Editing a nanobody against ParE

The target is plasmid stabilization system protein ParE from Coprobacillaceae: MNLNYKVVYTDSAIDDLNSILSYLSGYGNPNILTYFKKEIDNKLEIIKNFPQSYRVIFRQHGYDYRKIIVRNYIFVYYIDEIKNELVIFRIFHELEDYQNKLSDSKSEV

The starting nanobody, numbered sequentially rather than by an antibody scheme, is: QVQLQESGGGLVQAGGSLRLSCAASGSFRSIKAVGWYRQAPGKQRELVAHSVEGQPPNYADSVKGRFTISRDNAKNTVYLQMNSLKPEDTAVYYCNAALTTYDGSYKSYWGQGTQVTVSS

Computed backbone of the complex, before any changes:
Amino acid sequence: MNLNYKVVYTDSAIDDLNSILSYLSGYGNPNILTYFKKEIDNKLEIIKNFPQSYRVIFRQHGYDYRKIIVRNYIFVYYIDEIKNELVIFRIFHELEDYQNKLSDSKSEV
Amino acid sequence: QVQLQESGGGLVQAGGSLRLSCAASGSFRSIKAVGWYRQAPGKQRELVAHSVEGQPPNYADSVKGRFTISRDNAKNTVYLQMNSLKPEDTAVYYCNAALTTYDGSYKSYWGQGTQVTVSS
């Protein structure tokens, strides 16, 4: 079946995720990390099967960027149809000005 | 032990209508996402329609305006209403659903498929 995209994270998204996990571990309750990871897995399960379920938030470099929300964090993703990959591009806290951080430097939004 | 069972397929003349059903049974809490896929002989399986909780339904361009996905949560059943059927709609139709298990994890399941044949 060509319906299951392989989930990959960019290097920046890995850094984003590690920063979030480090922050959450500071609460001293291991259930917080376990719960967060489960919620990520649940959202990934949906978008792996139905990747176009969420609206496009911007387009750049030939990709349609979309978002899902996991707790207080925004996971920005796109689909690479050539590689059959669902790419997690960046992860932001919901209060961040992520459109400026995504700026693709040229849009300055 | 979760099962998805499709029904409602069959032979129909072009221009006709069919309603497919997908009943979910077994041990699960709720349905979070559902979709209908189809596969014609020699072709890859393609997404026809889907409904994700909290999002509007989505349809393949080839079926927009003719097909409608819906569901009855009380019966744990998903429907695909297919109107104005064309011979190119001939395929095996599969239900796919993401369900919340009682431990809170989402798991995806496929039905076994139901044949739809549209004659000219």

Nothing here is measured in a lab: the structures are computed, and each effect is judged by how a prediction model rates the interface.

What do p.Ala33Met, p.Asn58Ser and p.Tyr106His do to the starting nanobody, our first template? Predicted binding is greatly reduced. In the template, Ala33 in CDR1 rests on target Phe50, Asn58 in CDR2 grazes target Gln52, and Tyr106 in CDR3 lies against target Asn42, Glu45 and Ile46. The variant cannot be placed reliably. Methionine may crowd the target's phenylalanine, but any of the edits could be responsible.

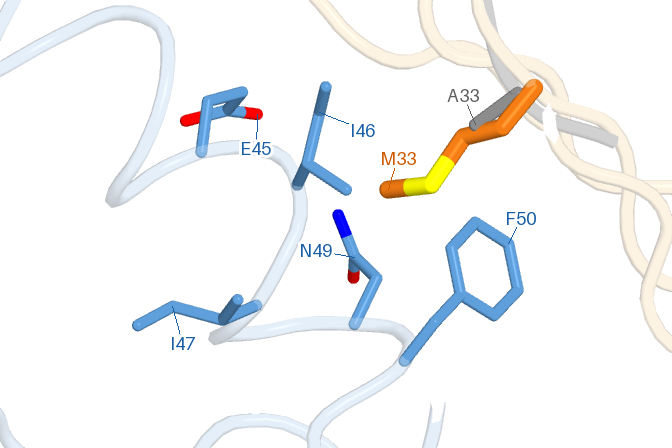
The p.Ala33Met edit, overlaid on the template pose, with the old side chain gray, the new one orange, and target residues including Ile46, Asn49 and Phe50 blue. Only one of the repeated predictions is pictured each time, with dashes for its possible hydrogen bonds; the text follows the consensus of the predictions, so the two can differ.

How does p.Ser105Asn in CDR3 fare alone? It is predicted to be neutral, so the template stays. Serine and asparagine both just brush target Lys38 and Asn42, suggesting that the amide finds no useful partner.

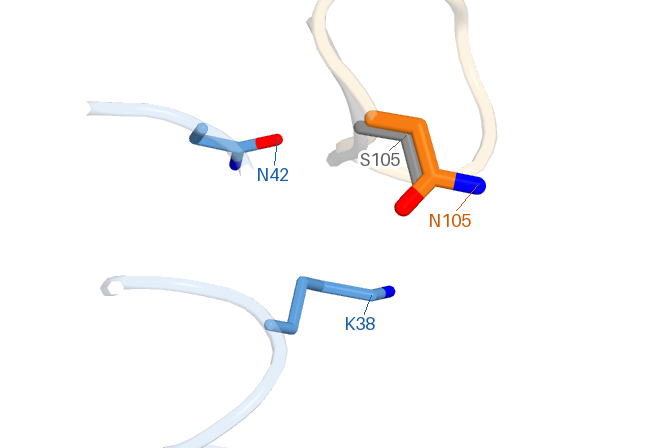
The p.Ser105Asn edit beside target Lys38 and Asn42.

What about p.Val34Ala in CDR1 with p.Ser105Thr? This is a better predicted binder, and it becomes the template. The contacts do not explain the gain: before and after, binder residue 34 skims target Phe50, and binder residue 105 skims target Lys38 and Asn42. Neither edit can be credited separately.

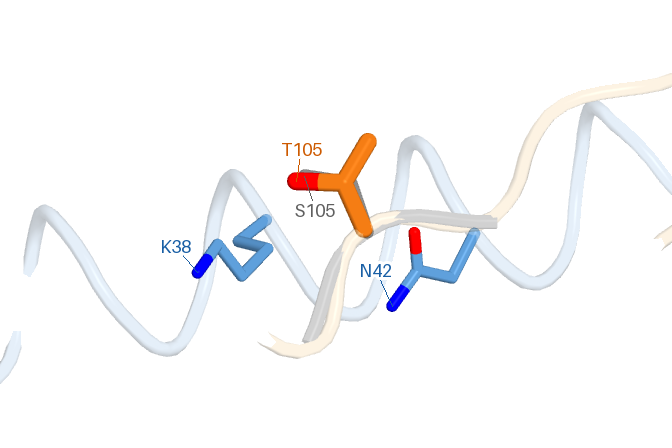
The p.Ser105Thr edit beside target Lys38 and Asn42.

What follows from combining p.Val52Thr, p.Asn58Ile and p.Tyr106Phe? They are expected to reduce affinity sharply and are dropped. The template's Val52, in CDR2, nestles against target Ile46, Phe50 and Ser53, so threonine may put a hydroxyl in a largely greasy spot. The other edits remove polar groups, at the binder's slight contact with target Gln52 and from its CDR3 ring. Without a dependable model of the complex, the cause remains open.

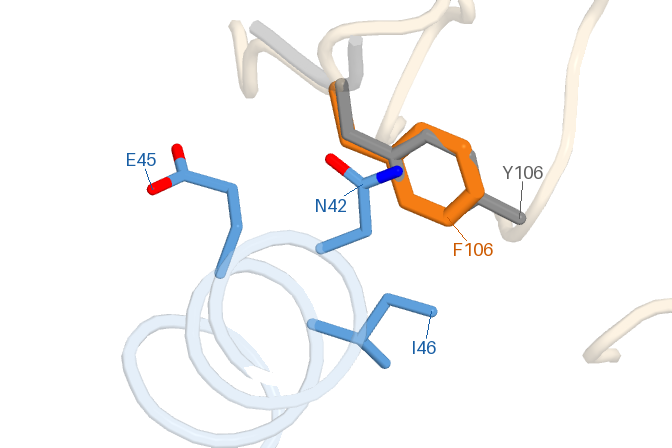
The p.Tyr106Phe edit with target Asn42, Glu45 and Ile46.

How does CDR3 respond to p.Asn96Ile, p.Tyr106Asn and p.Ser108Arg? Predicted binding is essentially unchanged, and the template stands. Binder Ile96 adds target Asn49 to the existing contact with target Phe50. Binder Asn106 loses target Ile46 but gains a hydrogen bond to the backbone of target Asn42. Binder Arg108 trades serine's side-chain hydrogen bond with target Glu45 for one with target Asn4, while still bonding to target Asn49. Elsewhere, binder Asn58 settles against target Gln52 and binder Leu47 leaves target Phe50. Gains and losses may cancel.

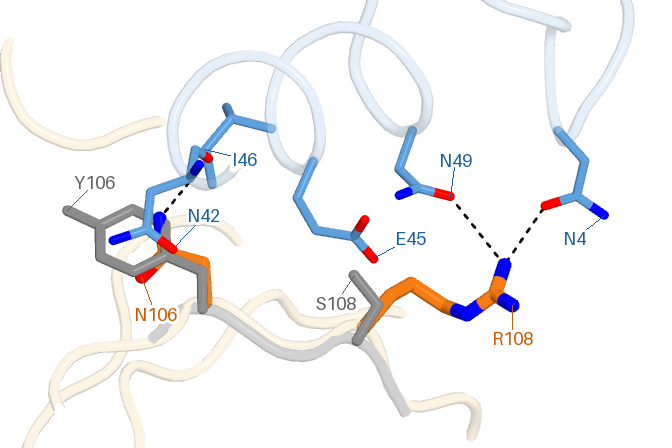
The p.Tyr106Asn and p.Ser108Arg edits with target Asn4, Asn42, Glu45, Ile46 and Asn49.

What does p.Ala33Pro do by itself? It is predicted to be strongly deleterious and is discarded. Ala33 in this template sits against target Ile46 and Phe50, whereas the variant has no trustworthy binding position. Proline restricts the backbone and removes its amide hydrogen, which could distort CDR1 where it meets this hydrophobic patch.

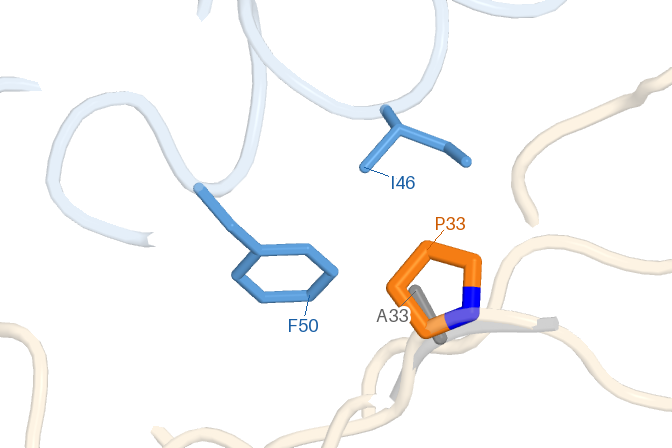
The p.Ala33Pro edit, overlaid on the template pose, near target Ile46 and Phe50.

What is the effect of p.Gly35Leu, p.Gly104Leu and p.Thr105Tyr together? The result is a far poorer predicted binder, and none is kept. Binder Gly35 lies just within reach of target Phe50, binder Gly104 makes a backbone hydrogen bond to target Asn42, and binder Thr105 grazes target Lys38 and Asn42. The new contacts are too uncertain to read. Added bulk or lost glycine flexibility could spoil the fit.

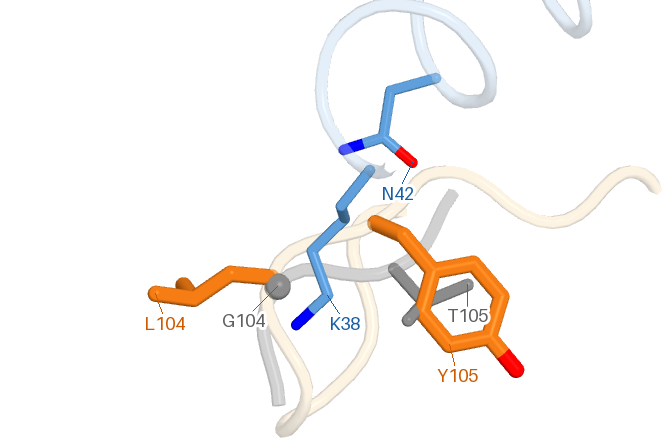
The p.Gly104Leu and p.Thr105Tyr edits, overlaid on the template pose, near target Lys38 and Asn42.

How do p.Tyr106Phe and p.Lys107Gln compare with the template? Predicted binding is reduced, so both are left behind. Binder Phe106 retains the backbone hydrogen bond to target Asn42 and the packing against target Asn42, Glu45 and Ile46, while binder residue 107 still only brushes target Glu45. The contacts leave the decline unexplained, though the tyrosine hydroxyl or the lysine's charge near that glutamate might matter.

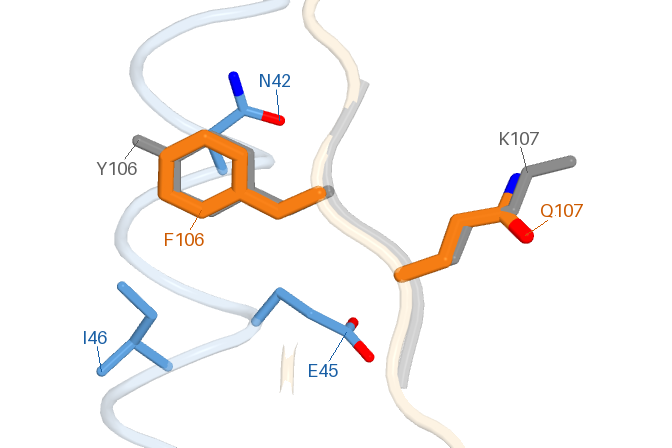
The p.Tyr106Phe and p.Lys107Gln edits with target Asn42, Glu45 and Ile46.

What happens when p.Asp103Glu lengthens an acidic side chain in CDR3? The edit is predicted to be neutral and is not adopted. Binder residue 103 hydrogen-bonds to target Lys38 through its backbone, something glutamate does as readily as aspartate.

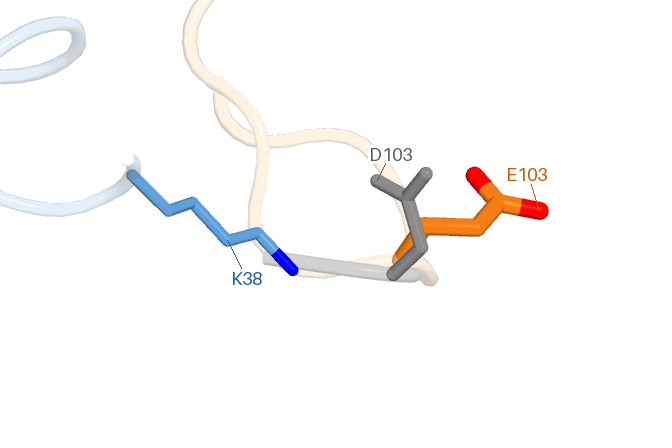
The p.Asp103Glu edit next to target Lys38.

And if p.Ala34Gly and p.Gly35Ala shift a methyl group along CDR1? The variant is expected to be a weaker binder, and the template remains. Binder Ala35 now presses against target Phe50, which binder residue 34 still only skims. Binder Leu47 loses that ring, and binder Asn58 gains a hydrogen bond to the backbone of target Gln52. The methyl may nudge the partners out of alignment, or the new glycine may loosen the binder.

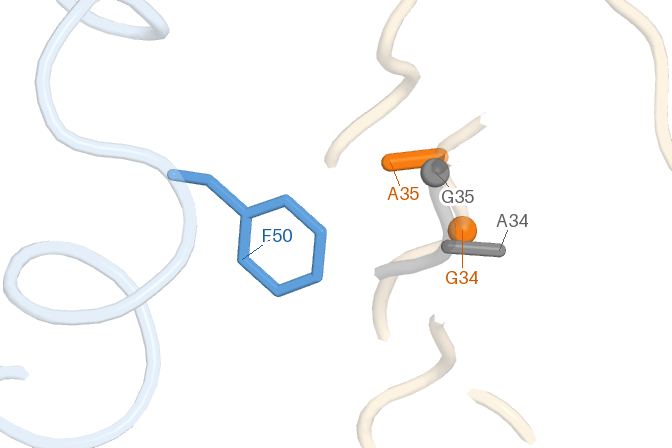
The p.Ala34Gly and p.Gly35Ala edits next to target Phe50.

What comes of removing a charge with p.Asp103Thr? Predicted binding is about the same, so the template keeps aspartate. The backbone hydrogen bond to target Lys38 persists. Together with the glutamate trial, this suggests that the main chain does the work here.

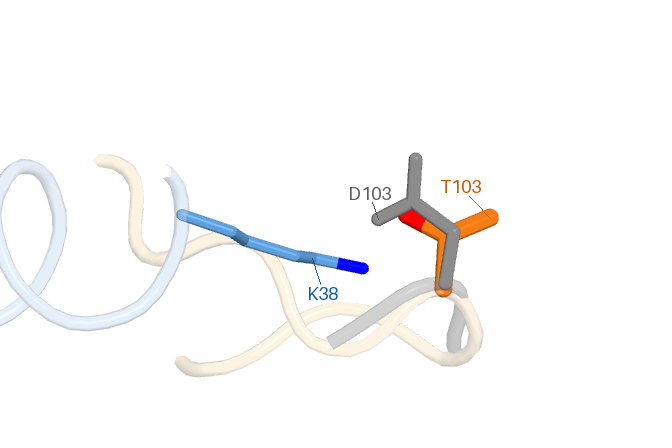
The p.Asp103Thr edit next to target Lys38.

Where do p.Gln55Arg, p.Ala98Phe and p.Lys107Gln take the design? They are predicted to be highly deleterious and are set aside. In the template, Gln55 in CDR2 leans on target Tyr54, while Ala98 and Lys107 in CDR3 lightly touch target Ile46 and Glu45, respectively. No convincing complex emerges for the variant. The phenyl ring may be too large, or the rearranged charges unsuitable, but the trial cannot separate these.

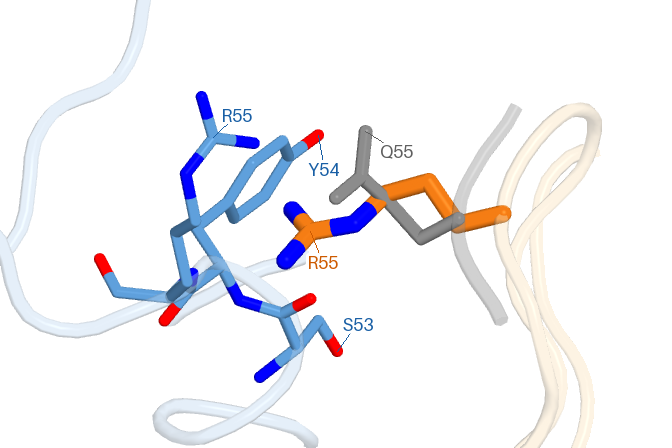
The p.Gln55Arg edit, overlaid on the template pose, near target Ser53, Tyr54 and Arg55.

How does p.Gly35Ala behave alongside p.Tyr106Leu? The pair is expected to reduce affinity and is not carried forward. Binder Leu106 keeps tyrosine's packing partners and its backbone hydrogen bond. Binder Ala35 again meets target Phe50 as binder Leu47 loses it. The repeat hints that glycine suits binder position 35, although alanine is not tested alone.

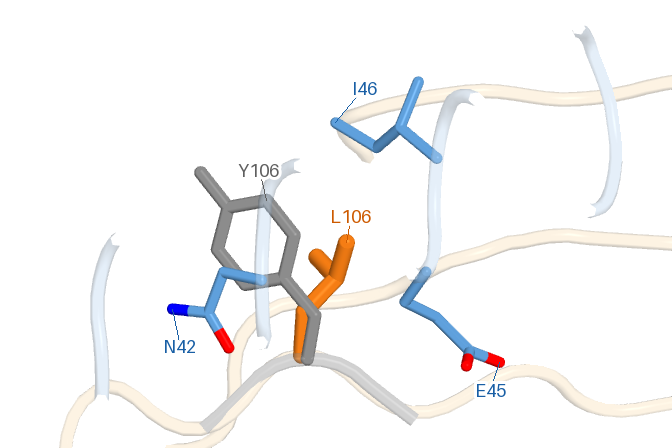
The p.Tyr106Leu edit with target Asn42, Glu45 and Ile46.

What results from p.Ala34Met, p.Val52Gly and p.Asn96Leu? This is a much poorer predicted binder, and the template holds. Binder Gly52 gives up valine's contacts with target Ile46, Phe50 and Ser53, and binder His50 loses its hydrogen bond to that serine. Binder Met34 still only grazes target Phe50. Binder Leu96 does reach target Asn49, and binder Asn58 bonds to the backbone of target Gln52, but the hole left by valine plausibly outweighs those additions.

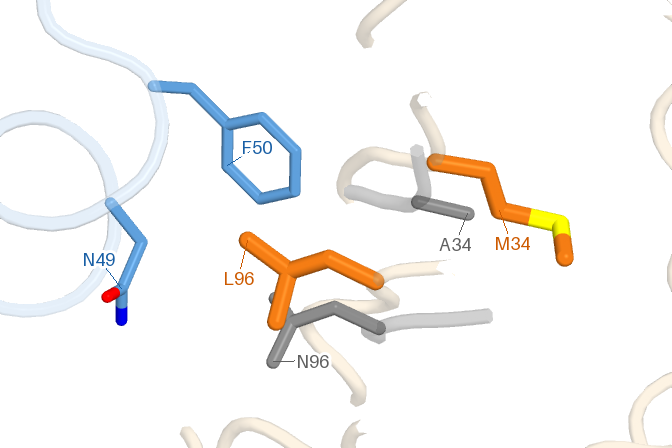
The p.Asn96Leu and p.Ala34Met edits with target Asn49 and Phe50.

What does p.Tyr106Asp do on its own? Predicted binding is reduced, and tyrosine stays. Binder Asp106 holds on to target Asn42 but loses target Glu45 and Ile46, although binder Lys32 picks up that isoleucine. The similarly sized asparagine was tolerated here amid other edits, so repulsion from the target's glutamate may add to the cost of lost packing.

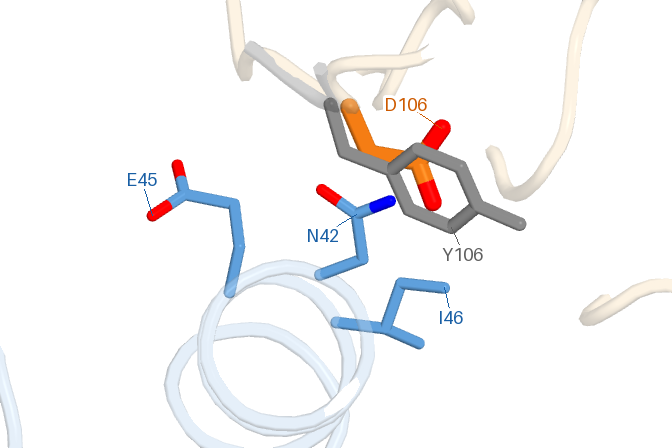
The p.Tyr106Asp edit with target Asn42, Glu45 and Ile46.

How about p.Ala33Phe, p.His50Val and p.Tyr106Leu? The variant is expected to be a far weaker binder and is rejected. The template's His50, in CDR2, touches target Phe50 and hydrogen-bonds to target Ser53, a bond that valine's side chain cannot make. Binder Phe33 could also crowd target Ile46 and Phe50, and leucine removes the CDR3 ring. These are only possibilities, since the variant's placement is unresolved.

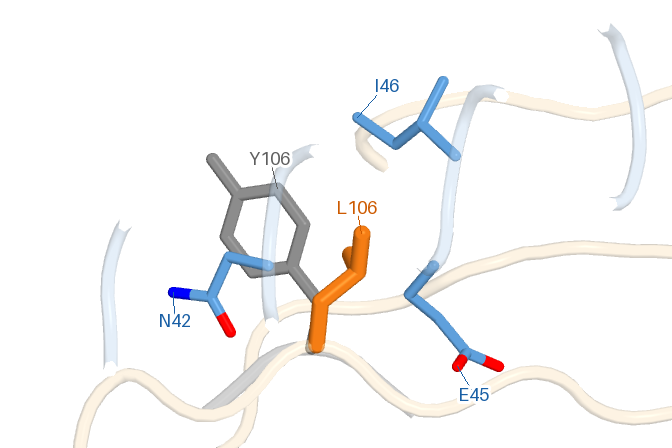
The p.Tyr106Leu edit, overlaid on the template pose, near target Asn42, Glu45 and Ile46.

What happens with p.Gln55Ala plus p.Tyr106Phe? Predicted binding falls steeply, and neither is retained. Binder Ala55 no longer reaches target Tyr54 and merely brushes target Ser53, while binder Phe106 preserves tyrosine's contacts. Binder Leu47 leaves target Phe50, and binder Asn58 bonds to the backbone of target Gln52. Losing the target's tyrosine is a plausible cost, but every variant with Phe106 has fared worse, so both edits may contribute.

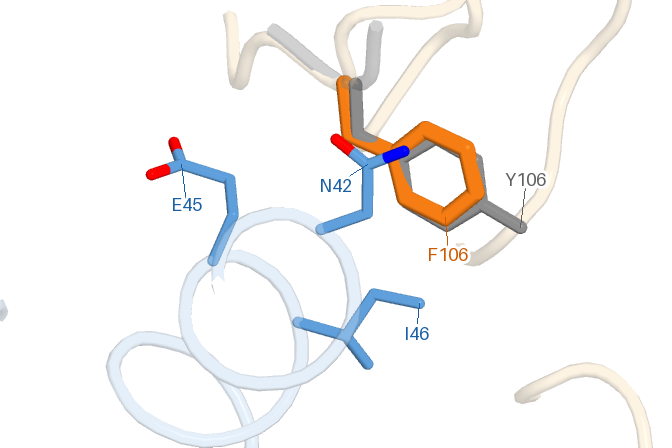
The p.Tyr106Phe edit beside target Asn42, Glu45 and Ile46.

What is the effect of p.Ala98Val in CDR3? It is expected to enhance affinity, and the variant becomes the template. Where alanine hardly reaches target Ile46, valine fits against both target Ile46 and Asn49. As the only edit, it earns the credit, probably because its compact, branched side chain fills a gap beside the target helix.

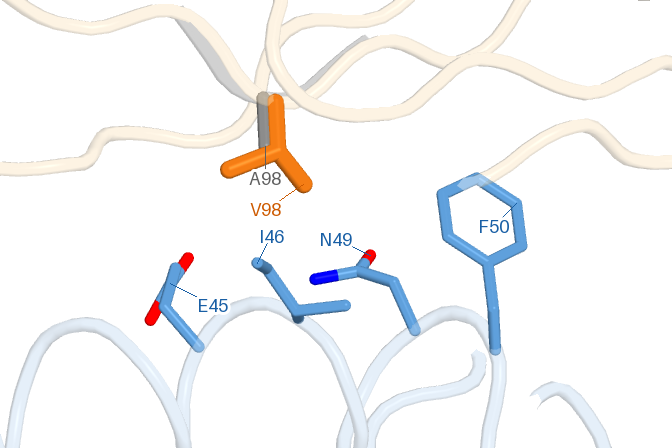
The p.Ala98Val edit with target Glu45, Ile46, Asn49 and Phe50.

How do p.Ala33Gly, p.Asn96Thr and p.Ser108Thr affect this template? They are predicted to be beneficial, and all are kept. Here, binder Ser108 offers only a backbone hydrogen bond to target Glu45. Threonine retains it, adds side-chain hydrogen bonds to target Glu45 and Asn49, and rests against that asparagine. Binder Thr96 maintains contact with target Phe50, while binder Gly33 eases away from that ring and binder Leu47 loses it. Branching at binder position 108 may hold the hydroxyl toward its partners, though no edit is isolated.

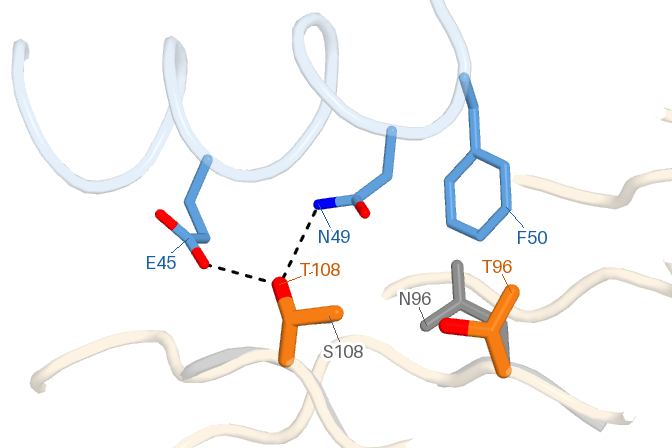
The p.Ser108Thr and p.Asn96Thr edits with target Glu45, Asn49 and Phe50.

That variant is the best overall and a far better predicted binder than the start, with a confidently modelled interface. It carries p.Ala33Gly, p.Val34Ala, p.Asn96Thr, p.Ala98Val, p.Ser105Thr and p.Ser108Thr, and its sequence is: QVQLQESGGGLVQAGGSLRLSCAASGSFRSIKGAGWYRQAPGKQRELVAHSVEGQPPNYADSVKGRFTISRDNAKNTVYLQMNSLKPEDTAVYYCTAVLTTYDGTYKTYWGQGTQVTVSS

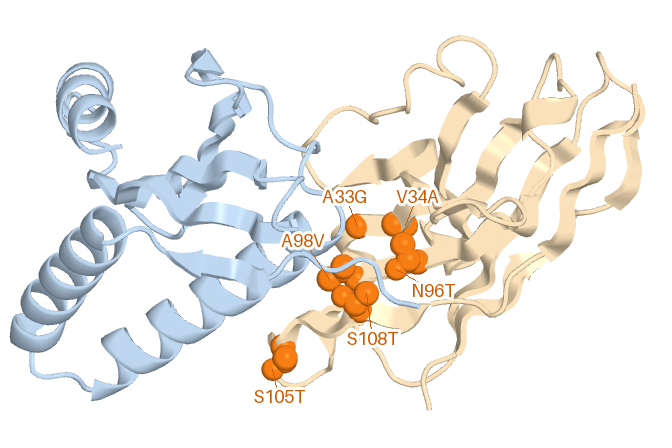
The whole final complex, with the target pale blue, the binder pale orange, and side chains that differ from the start as orange spheres.

What does ParE want from a binder? Around target Ile46 and Phe50, the predictions favor compact side chains: valine at binder positions 52 and 98, threonine at 96, and small residues at 33 to 35. Binder His50 and Gln55 supply polar side chains that meet target Ser53 and Tyr54 in the adjoining loop. The binder's unedited framework residues Tyr37 and Arg45 cover target Leu3.

Along the target helix, the predictions favor tyrosine at binder position 106 for packing, and threonine at 108 for hydrogen bonds to target Glu45 and Asn49. Binder positions 103 and 104 hold target Lys38 and Asn42 through the backbone, leaving some freedom of side chain at 103.

The clearest things to avoid in the binder are proline at 33 and aspartate at 106. Combined edits also argue, less firmly, against bulk at 33, 35 or 104, an aromatic ring at 98, phenylalanine or leucine at 106, and trimming the side chains at 50, 52 or 55.